A nanobody against a PemK/MazF family toxin

The starting design was a 126-residue nanobody, modelled with its three CDR loops against a type II toxin-antitoxin system PemK/MazF family toxin from Fodinicola. All structures here were computed, and every effect on binding reflects a prediction model's judgment of the interface, not a measurement.

Target sequence: MARHRSGPAVPETSVLLRGEVWRVVVLNQVERLVVVVGHQQLTAAREDALVADFDQAPVPRTSLLEVPVDDPVAGVVRAMTVAPLRKRWFAERIGRMDDDTMEQVDIALRAALDL

Starting nanobody: QVQLVESGGGLVQAGGSLRLSCAASGRTFLISSMGWFRQAPGKEREIVGAISLGKGKTYYADSVRGRVTISRDYAQNTVYLQMNSLKPEDTAVYYCAAARGGRKKLISSEEDVDYWGQGTQVTVSS

Predicted complex (target, then binder):
Amino acid sequence: MARHRSGPAVPETSVLLRGEVWRVVVLNQVERLVVVVGHQQLTAAREDALVADFDQAPVPRTSLLEVPVDDPVAGVVRAMTVAPLRKRWFAERIGRMDDDTMEQVDIALRAALDL
Amino acid sequence: QVQLVESGGGLVQAGGSLRLSCAASGRTFLISSMGWFRQAPGKEREIVGAISLGKGKTYYADSVRGRVTISRDYAQNTVYLQMNSLKPEDTAVYYCAAARGGRKKLISSEEDVDYWGQGTQVTVSS
């Protein structure tokens, strides 16, 4: 049974895993890093993914809503920035956060959303 | 590809202070930690200290503990080494170092380093 290969607008970014850090390029101009935080089944079924910003130039401060990270690369997850982002903007997979780090991200997300 | 450029080296009297800077450029989003090494004449290069760029964890070698501070400026992709109470034995070429993510440990030896700077001379006179 032959597998259908997608057209030119569907890169490997259609397989996005929760906890992955990606470089995104919006409108061919704005580059930033994000972490995938949305539910896996919704991410797989949609043309967008829920992400949070992964800030590599934060002001020095500590907040329940900010999670500092050293791996897969250095930065801070900003829970206040949860938003949908089109999969076509995802350009480069940087790596994936471990479970302990994502637990801290989940705590920050629940706090940001009063859950 | 990441480039590292040190500055701030020079001549200083014993007991004095000096601040070194290391500016990173290129694909800097790949690095997770930075540090400083030094090499005195006729000696092997040794770690001075390191900092993780996300969490800000620090390490300092015993030979400099209490006399140096490593800090970072995210906006400029710059790491600093503040050295106080300098001694003639601190005379060396000081090298900036950086490591990519995925290592799950702070820089502690040369094997941990992915990118090196060119070095800057620090000379401490008696």

Numbering runs sequentially along each chain, without an antibody numbering scheme. In CDR1, Arg27 formed a salt bridge with the target's Glu92, while Phe29 lay against Ile94 and made a backbone hydrogen bond to Gln56. In CDR2, Ser52 and the backbones of Gly54 and Lys55 hydrogen-bonded to the target's Asp70, and Lys55 also rested on Pro68 and Asp70. Framework Tyr74 covered the target's Pro58, and the backbone of CDR3's Gly102 bonded to Asp71. This design served as the current lead until a trial beat it.

Trial 1. S32L in CDR1 and K104N in CDR3 made predicted binding much weaker. Ser32 had only grazed the target's Asp70, Val73 and Ala74, and Lys104 its Asp71 and Asp98. The variant could not be placed reliably. Added bulk, or lost positive charge near acidic residues, may have mattered, but such light contacts explain little.

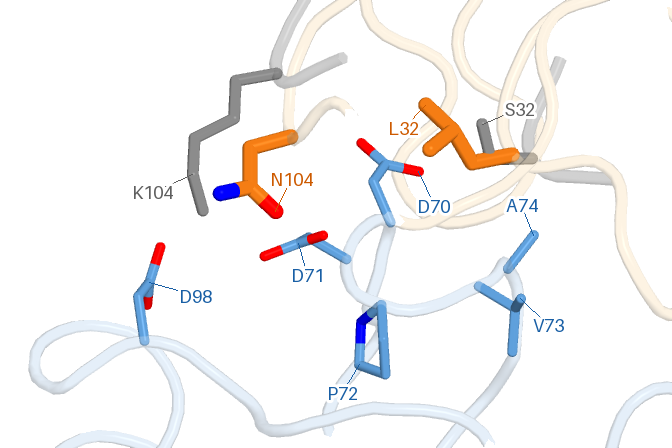
S32L and K104N near target Asp70, Asp71, Val73 and Asp98, with old side chains gray, new ones orange and target residues blue. In every panel, a dashed line is a polar contact in that particular model; the text follows the consensus of the predictions, so the two can differ.

Trial 2. With R27T, S32L, K55L and G102R, predicted affinity was far lower, and no dependable pose emerged. Threonine could not replace Arg27's salt bridge to the target's Glu92, and leucine removed Lys55's positive charge beside Asp70. Both are plausible costs, though they cannot be separated from the other edits.

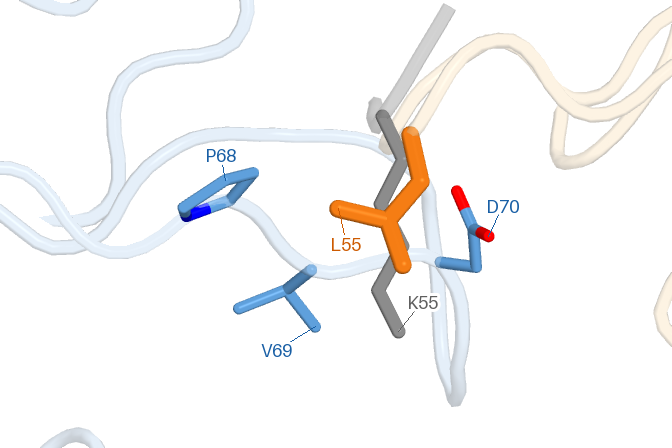
K55L beside target Pro68, Val69 and Asp70.

Trial 3. S52H, L53V, G54V and K55Y, all in CDR2, were predicted to strengthen binding. The pose shifted. His52 kept the hydrogen bond to the target's Asp70, and Val53 sat loosely by Gln56 and Pro58. Val54 gave up glycine's bond to Asp70, nestled against Gln56, Ala74 and Gly75, and hydrogen-bonded backbone to backbone with Val59. Tyr55 also left Asp70, lying on Thr62 and Pro68. Elsewhere, the binder's Tyr74 reached Gln56, and Gly102 traded Asp71 for the backbone of Asp70. The new packing around Val54 probably helped, though no edit was isolated. This became the current lead.

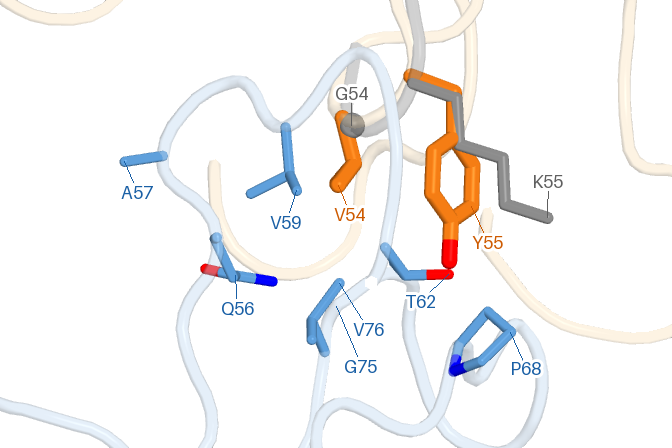
G54V and K55Y among target Gln56, Val59, Thr62, Pro68 and Gly75, with the old binder laid onto the new pose.

Trial 4. The CDR2 edits V53T and Y55R were predicted to stabilize the complex. Thr53 remained peripheral, adding a faint touch on the target's Ala74. Arg55 lost tyrosine's contact with Thr62 but stayed on Pro68 and hydrogen-bonded to the backbone of Val59. Arginine offers both a long stem for packing and a hydrogen-bonding tip, which may explain the gain. Both edits were carried into the current lead.

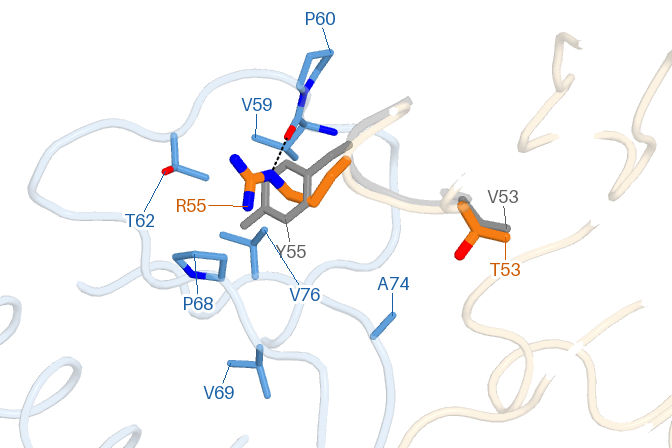
Y55R and V53T near target Val59, Thr62, Pro68 and Ala74.

Trial 5. Combining F29H, L30V, R55I and G102R gave a design predicted to bind far worse. Its position on the target was unresolved. Histidine is a more polar partner than Phe29 for the target's Ile94, and isoleucine lacks the tip for Arg55's hydrogen bond to Val59. Either could have contributed, and the current lead stood.

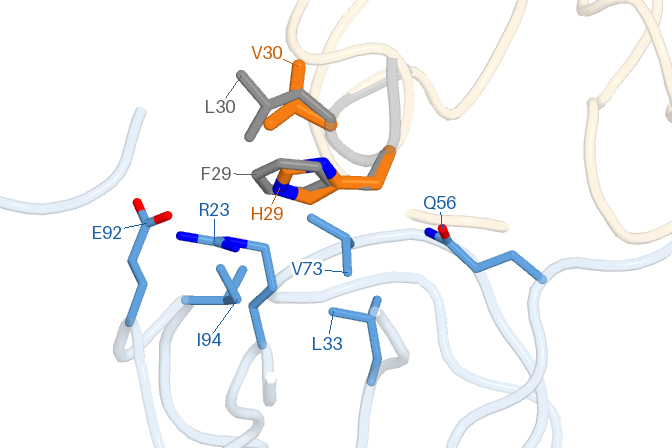
F29H and L30V near target Gln56, Val73 and Ile94, with the variant laid onto the earlier pose.

Trial 6. H52S and V54G restored two starting residues in CDR2, and predicted affinity was much lower. No convincing pose remained. Serine had bonded to the target's Asp70 in the starting design, but glycine has no side chain to put against Gln56, Ala74 and Gly75. The His52 and Val54 pair evidently mattered in this version of the loop, although their shares are unknown.

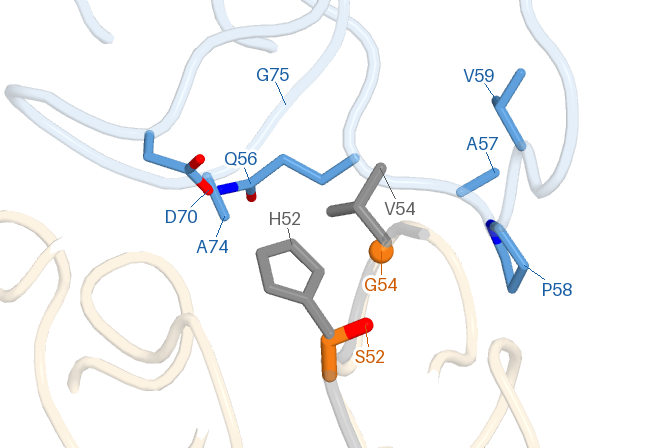
V54G and H52S near target Gln56, Val59, Asp70 and Ala74, with the variant laid onto the earlier pose.

Trial 7. L30S, T53I, G101Y and G102Y were predicted to weaken binding greatly, leaving the docking uncertain. In CDR3, Gly101 had skimmed the target's Asp70, Pro72 and Val73, and Gly102 had bonded to Asp70's backbone. Glycine permits close approach and unusual backbone angles, so tyrosines may have crowded or reshaped this loop.

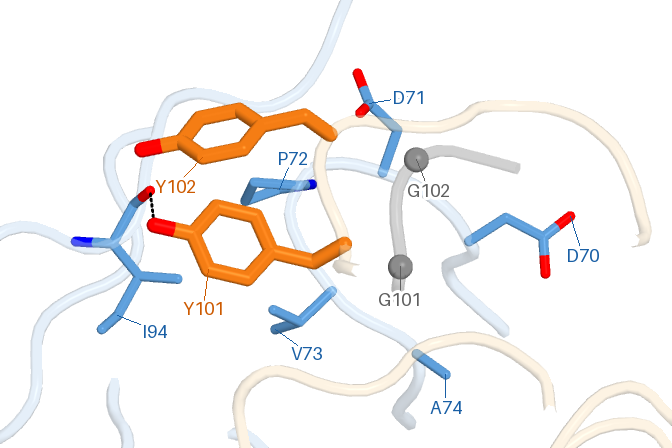
G101Y and G102Y beside the target loop from Asp70 to Ala74.

Trial 8. Predicted binding was far weaker after V54F, R55N, G102N and K104R. The model found no trustworthy arrangement. Phenylalanine may have been too large for Val54's place by the target's Ala74 and Gly75, and asparagine too short to span Pro68 and Val59 as Arg55 had. Lys104 had no lasting contact to lose.

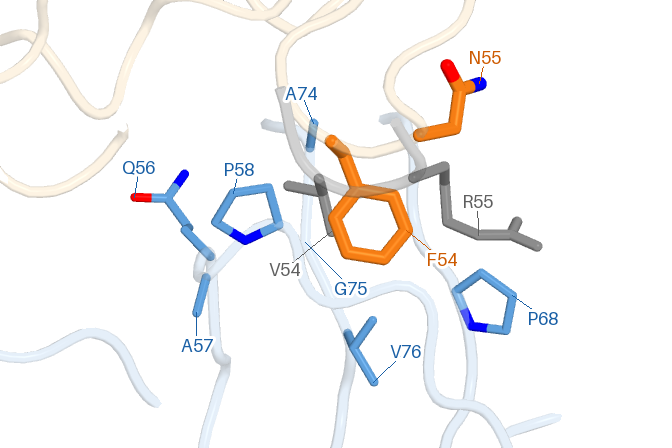
V54F and R55N near target Gln56, Pro68, Ala74 and Gly75.

Trial 9. L30F, V54Y, G101R and K104R were predicted to destabilize the complex severely. Each enlarged a side chain, and the variant never settled into a clear pose. Crowding is a reasonable guess, especially where tyrosine replaced the compact Val54 against the target's Gln56, Ala74 and Gly75.

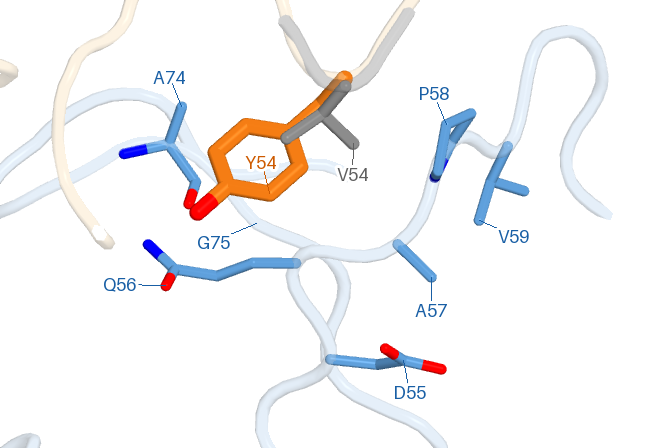
V54Y near target Gln56, Val59, Ala74 and Gly75, with the variant laid onto the earlier pose.

Trial 10. L30I in CDR1 and G101A in CDR3 left predicted affinity far lower. Ile30 brushed the target's Val73 as leucine had, while Ala101 pressed against it. However, neighboring Gly102 lost its backbone bond to Asp70, and Arg55 exchanged its bond to Val59 for a salt bridge with Asp70. Even a methyl group may have displaced CDR3, and the new contacts apparently did not compensate.

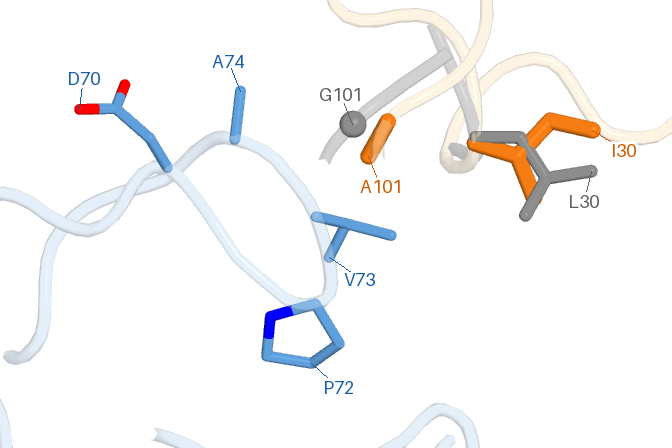
G101A and L30I near target Asp70, Pro72 and Val73.

Trial 11. The variant with R27H and V54Y was predicted to bind much worse. It had no well-defined pose. Histidine is shorter than Arg27 and mostly uncharged, making it a poorer partner for the target's Glu92. Tyrosine again put a large ring where Val54 had fitted, and either edit could have been responsible.

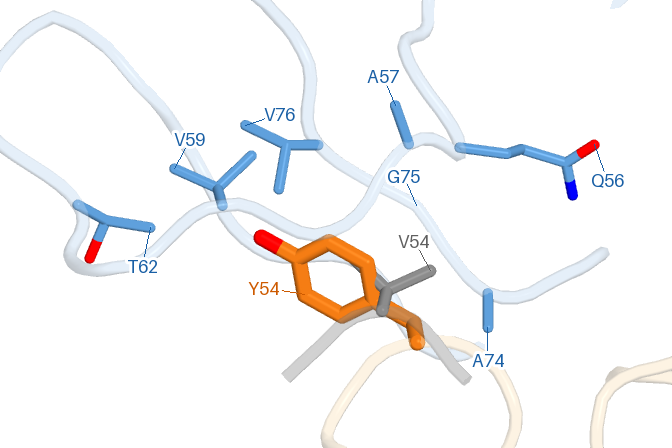
V54Y among target Gln56, Val59, Ala74 and Gly75.

Trial 12. V54F, R55N, G101R and K104R together were predicted to weaken binding sharply. As in trial 8, the nanobody could not be located with confidence, although Gly102 was untouched this time. That casts suspicion on the shared CDR2 edits facing the target's Val59 and Pro68, without clearing either new arginine in CDR3.

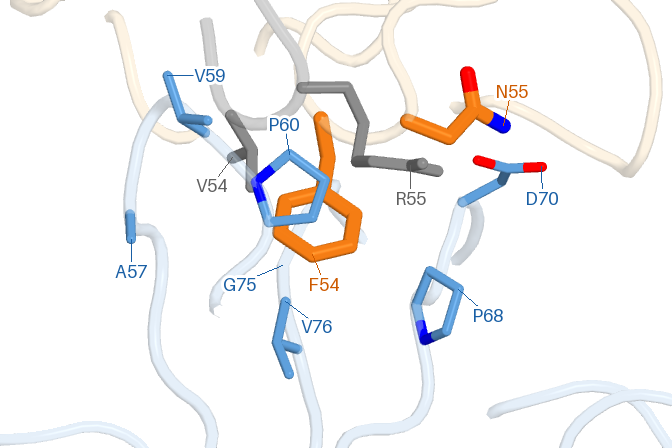
V54F and R55N near target Val59, Pro68, Asp70 and Gly75.

Trial 13. For R27G, T53F, V54L and G101S, predicted binding was much weaker, with no credible placement. Glycine removed the charge that had paired with the target's Glu92. Leucine kept position 54 hydrophobic but is longer than valine and branches differently, so it may have fitted poorly, particularly beside a bulky Phe53.

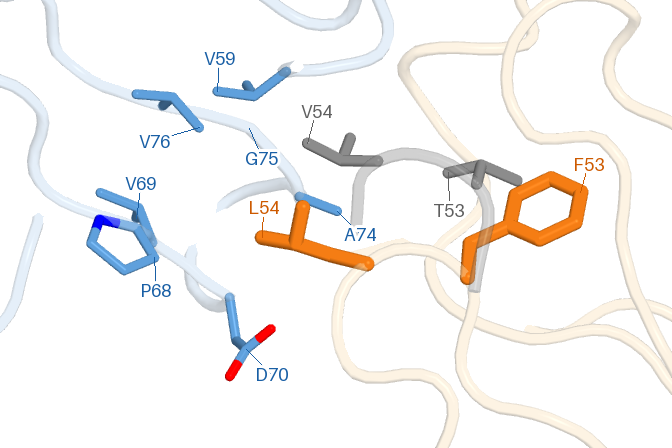
V54L and T53F near target Val59, Asp70, Ala74 and Gly75.

Trial 14. R27E, F29W, S32R and R55K were predicted to destabilize the complex greatly. The binding mode became unclear. Glu27 would be expected to repel the target's Glu92, while Trp29 and Arg32 added bulk where the old residues had met Ile94 and Ala74. Lys55 preserved arginine's charge, but its own effect could not be read.

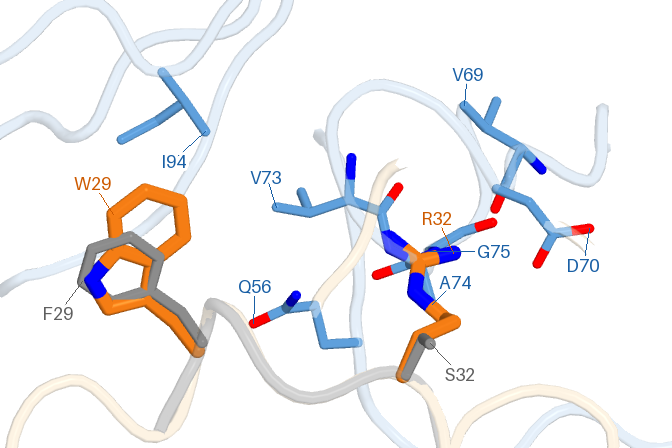
F29W and S32R near target Gln56, Ala74 and Ile94, with the variant laid onto the earlier pose.

Trial 15. L30Y in CDR1 and T53S in CDR2 resulted in far lower predicted affinity. Where leucine had only skimmed the target's Val73, Tyr30 lay against Val73 and Ile94 and hydrogen-bonded to Glu92. Ser53 stayed peripheral, and the binder's Arg55 and Lys105 gained salt bridges to Asp70. Yet His52 lost its bond to Asp70, and Arg55 left both Val59 and Pro68. Those CDR2 losses seem to have outweighed the gains.

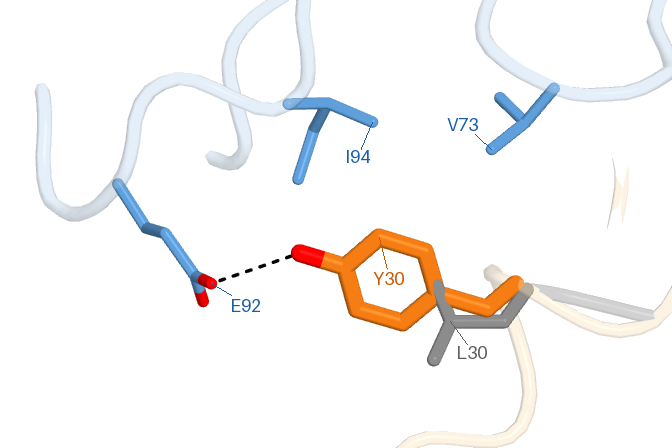
L30Y beside target Val73, Glu92 and Ile94.

Trial 16. With T53I and V54I in CDR2, the nanobody was predicted to bind far worse. Ile53 only grazed the target's Pro58. Ile54 retained Gln56, Ala74 and the backbone bond with Val59 but lost Gly75, while Arg55 again abandoned Val59 and Pro68 for a salt bridge with Asp70. A little extra bulk may have been enough to unseat the loop.

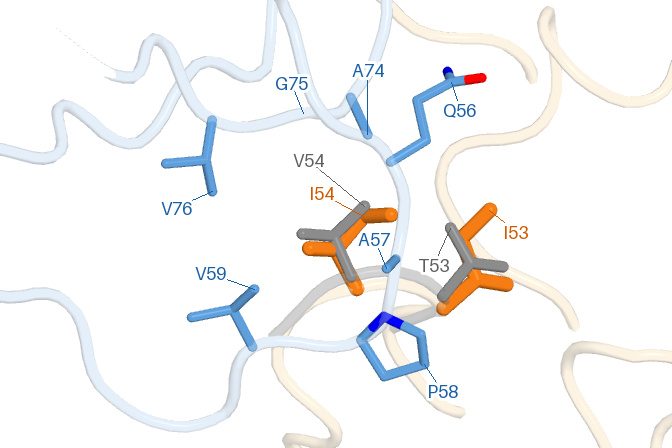
V54I and T53I near target Gln56, Pro58, Val59, Ala74 and Gly75.

The best design overall came from trial 4 and carried S52H, L53T, G54V and K55R relative to the start. Its predicted binding was much stronger than the starting design's, although the modelled interface was only moderately confident.

Final nanobody: QVQLVESGGGLVQAGGSLRLSCAASGRTFLISSMGWFRQAPGKEREIVGAIHTVRGKTYYADSVRGRVTISRDYAQNTVYLQMNSLKPEDTAVYYCAAARGGRKKLISSEEDVDYWGQGTQVTVSS

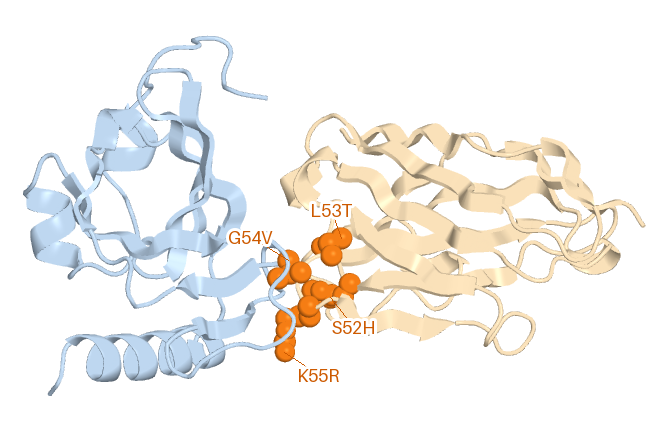
The whole final complex, with the target pale blue, the binder pale orange and side chains that differ from the start as orange spheres.

What the predictions favored for this target was a closely fitted CDR2. That meant a hydrogen-bonding histidine at 52 for the target's Asp70, a small residue such as threonine at 53, and a compact valine at 54 against Gln56, Ala74 and Gly75, its backbone paired with Val59. At 55 they favored arginine, lying on Pro68 and bonding to Val59's backbone. Support came from a positive Arg27 opposite Glu92, a hydrophobic Phe29 on Ile94, and an aromatic Tyr74 over the target's Gln56 to Pro58. Glycines at 101 and 102 appeared to let CDR3 approach Asp70's backbone.

Because edits always came in groups, these preferences are inferences. The predictions argued against either removing or enlarging the side chain at 54, adding side chains to those CDR3 glycines, and losing the positive charge at 27. They also argued against buying new contacts at the expense of the CDR2 fit: whenever Arg55 left Val59 for a salt bridge with Asp70, predicted binding was far weaker.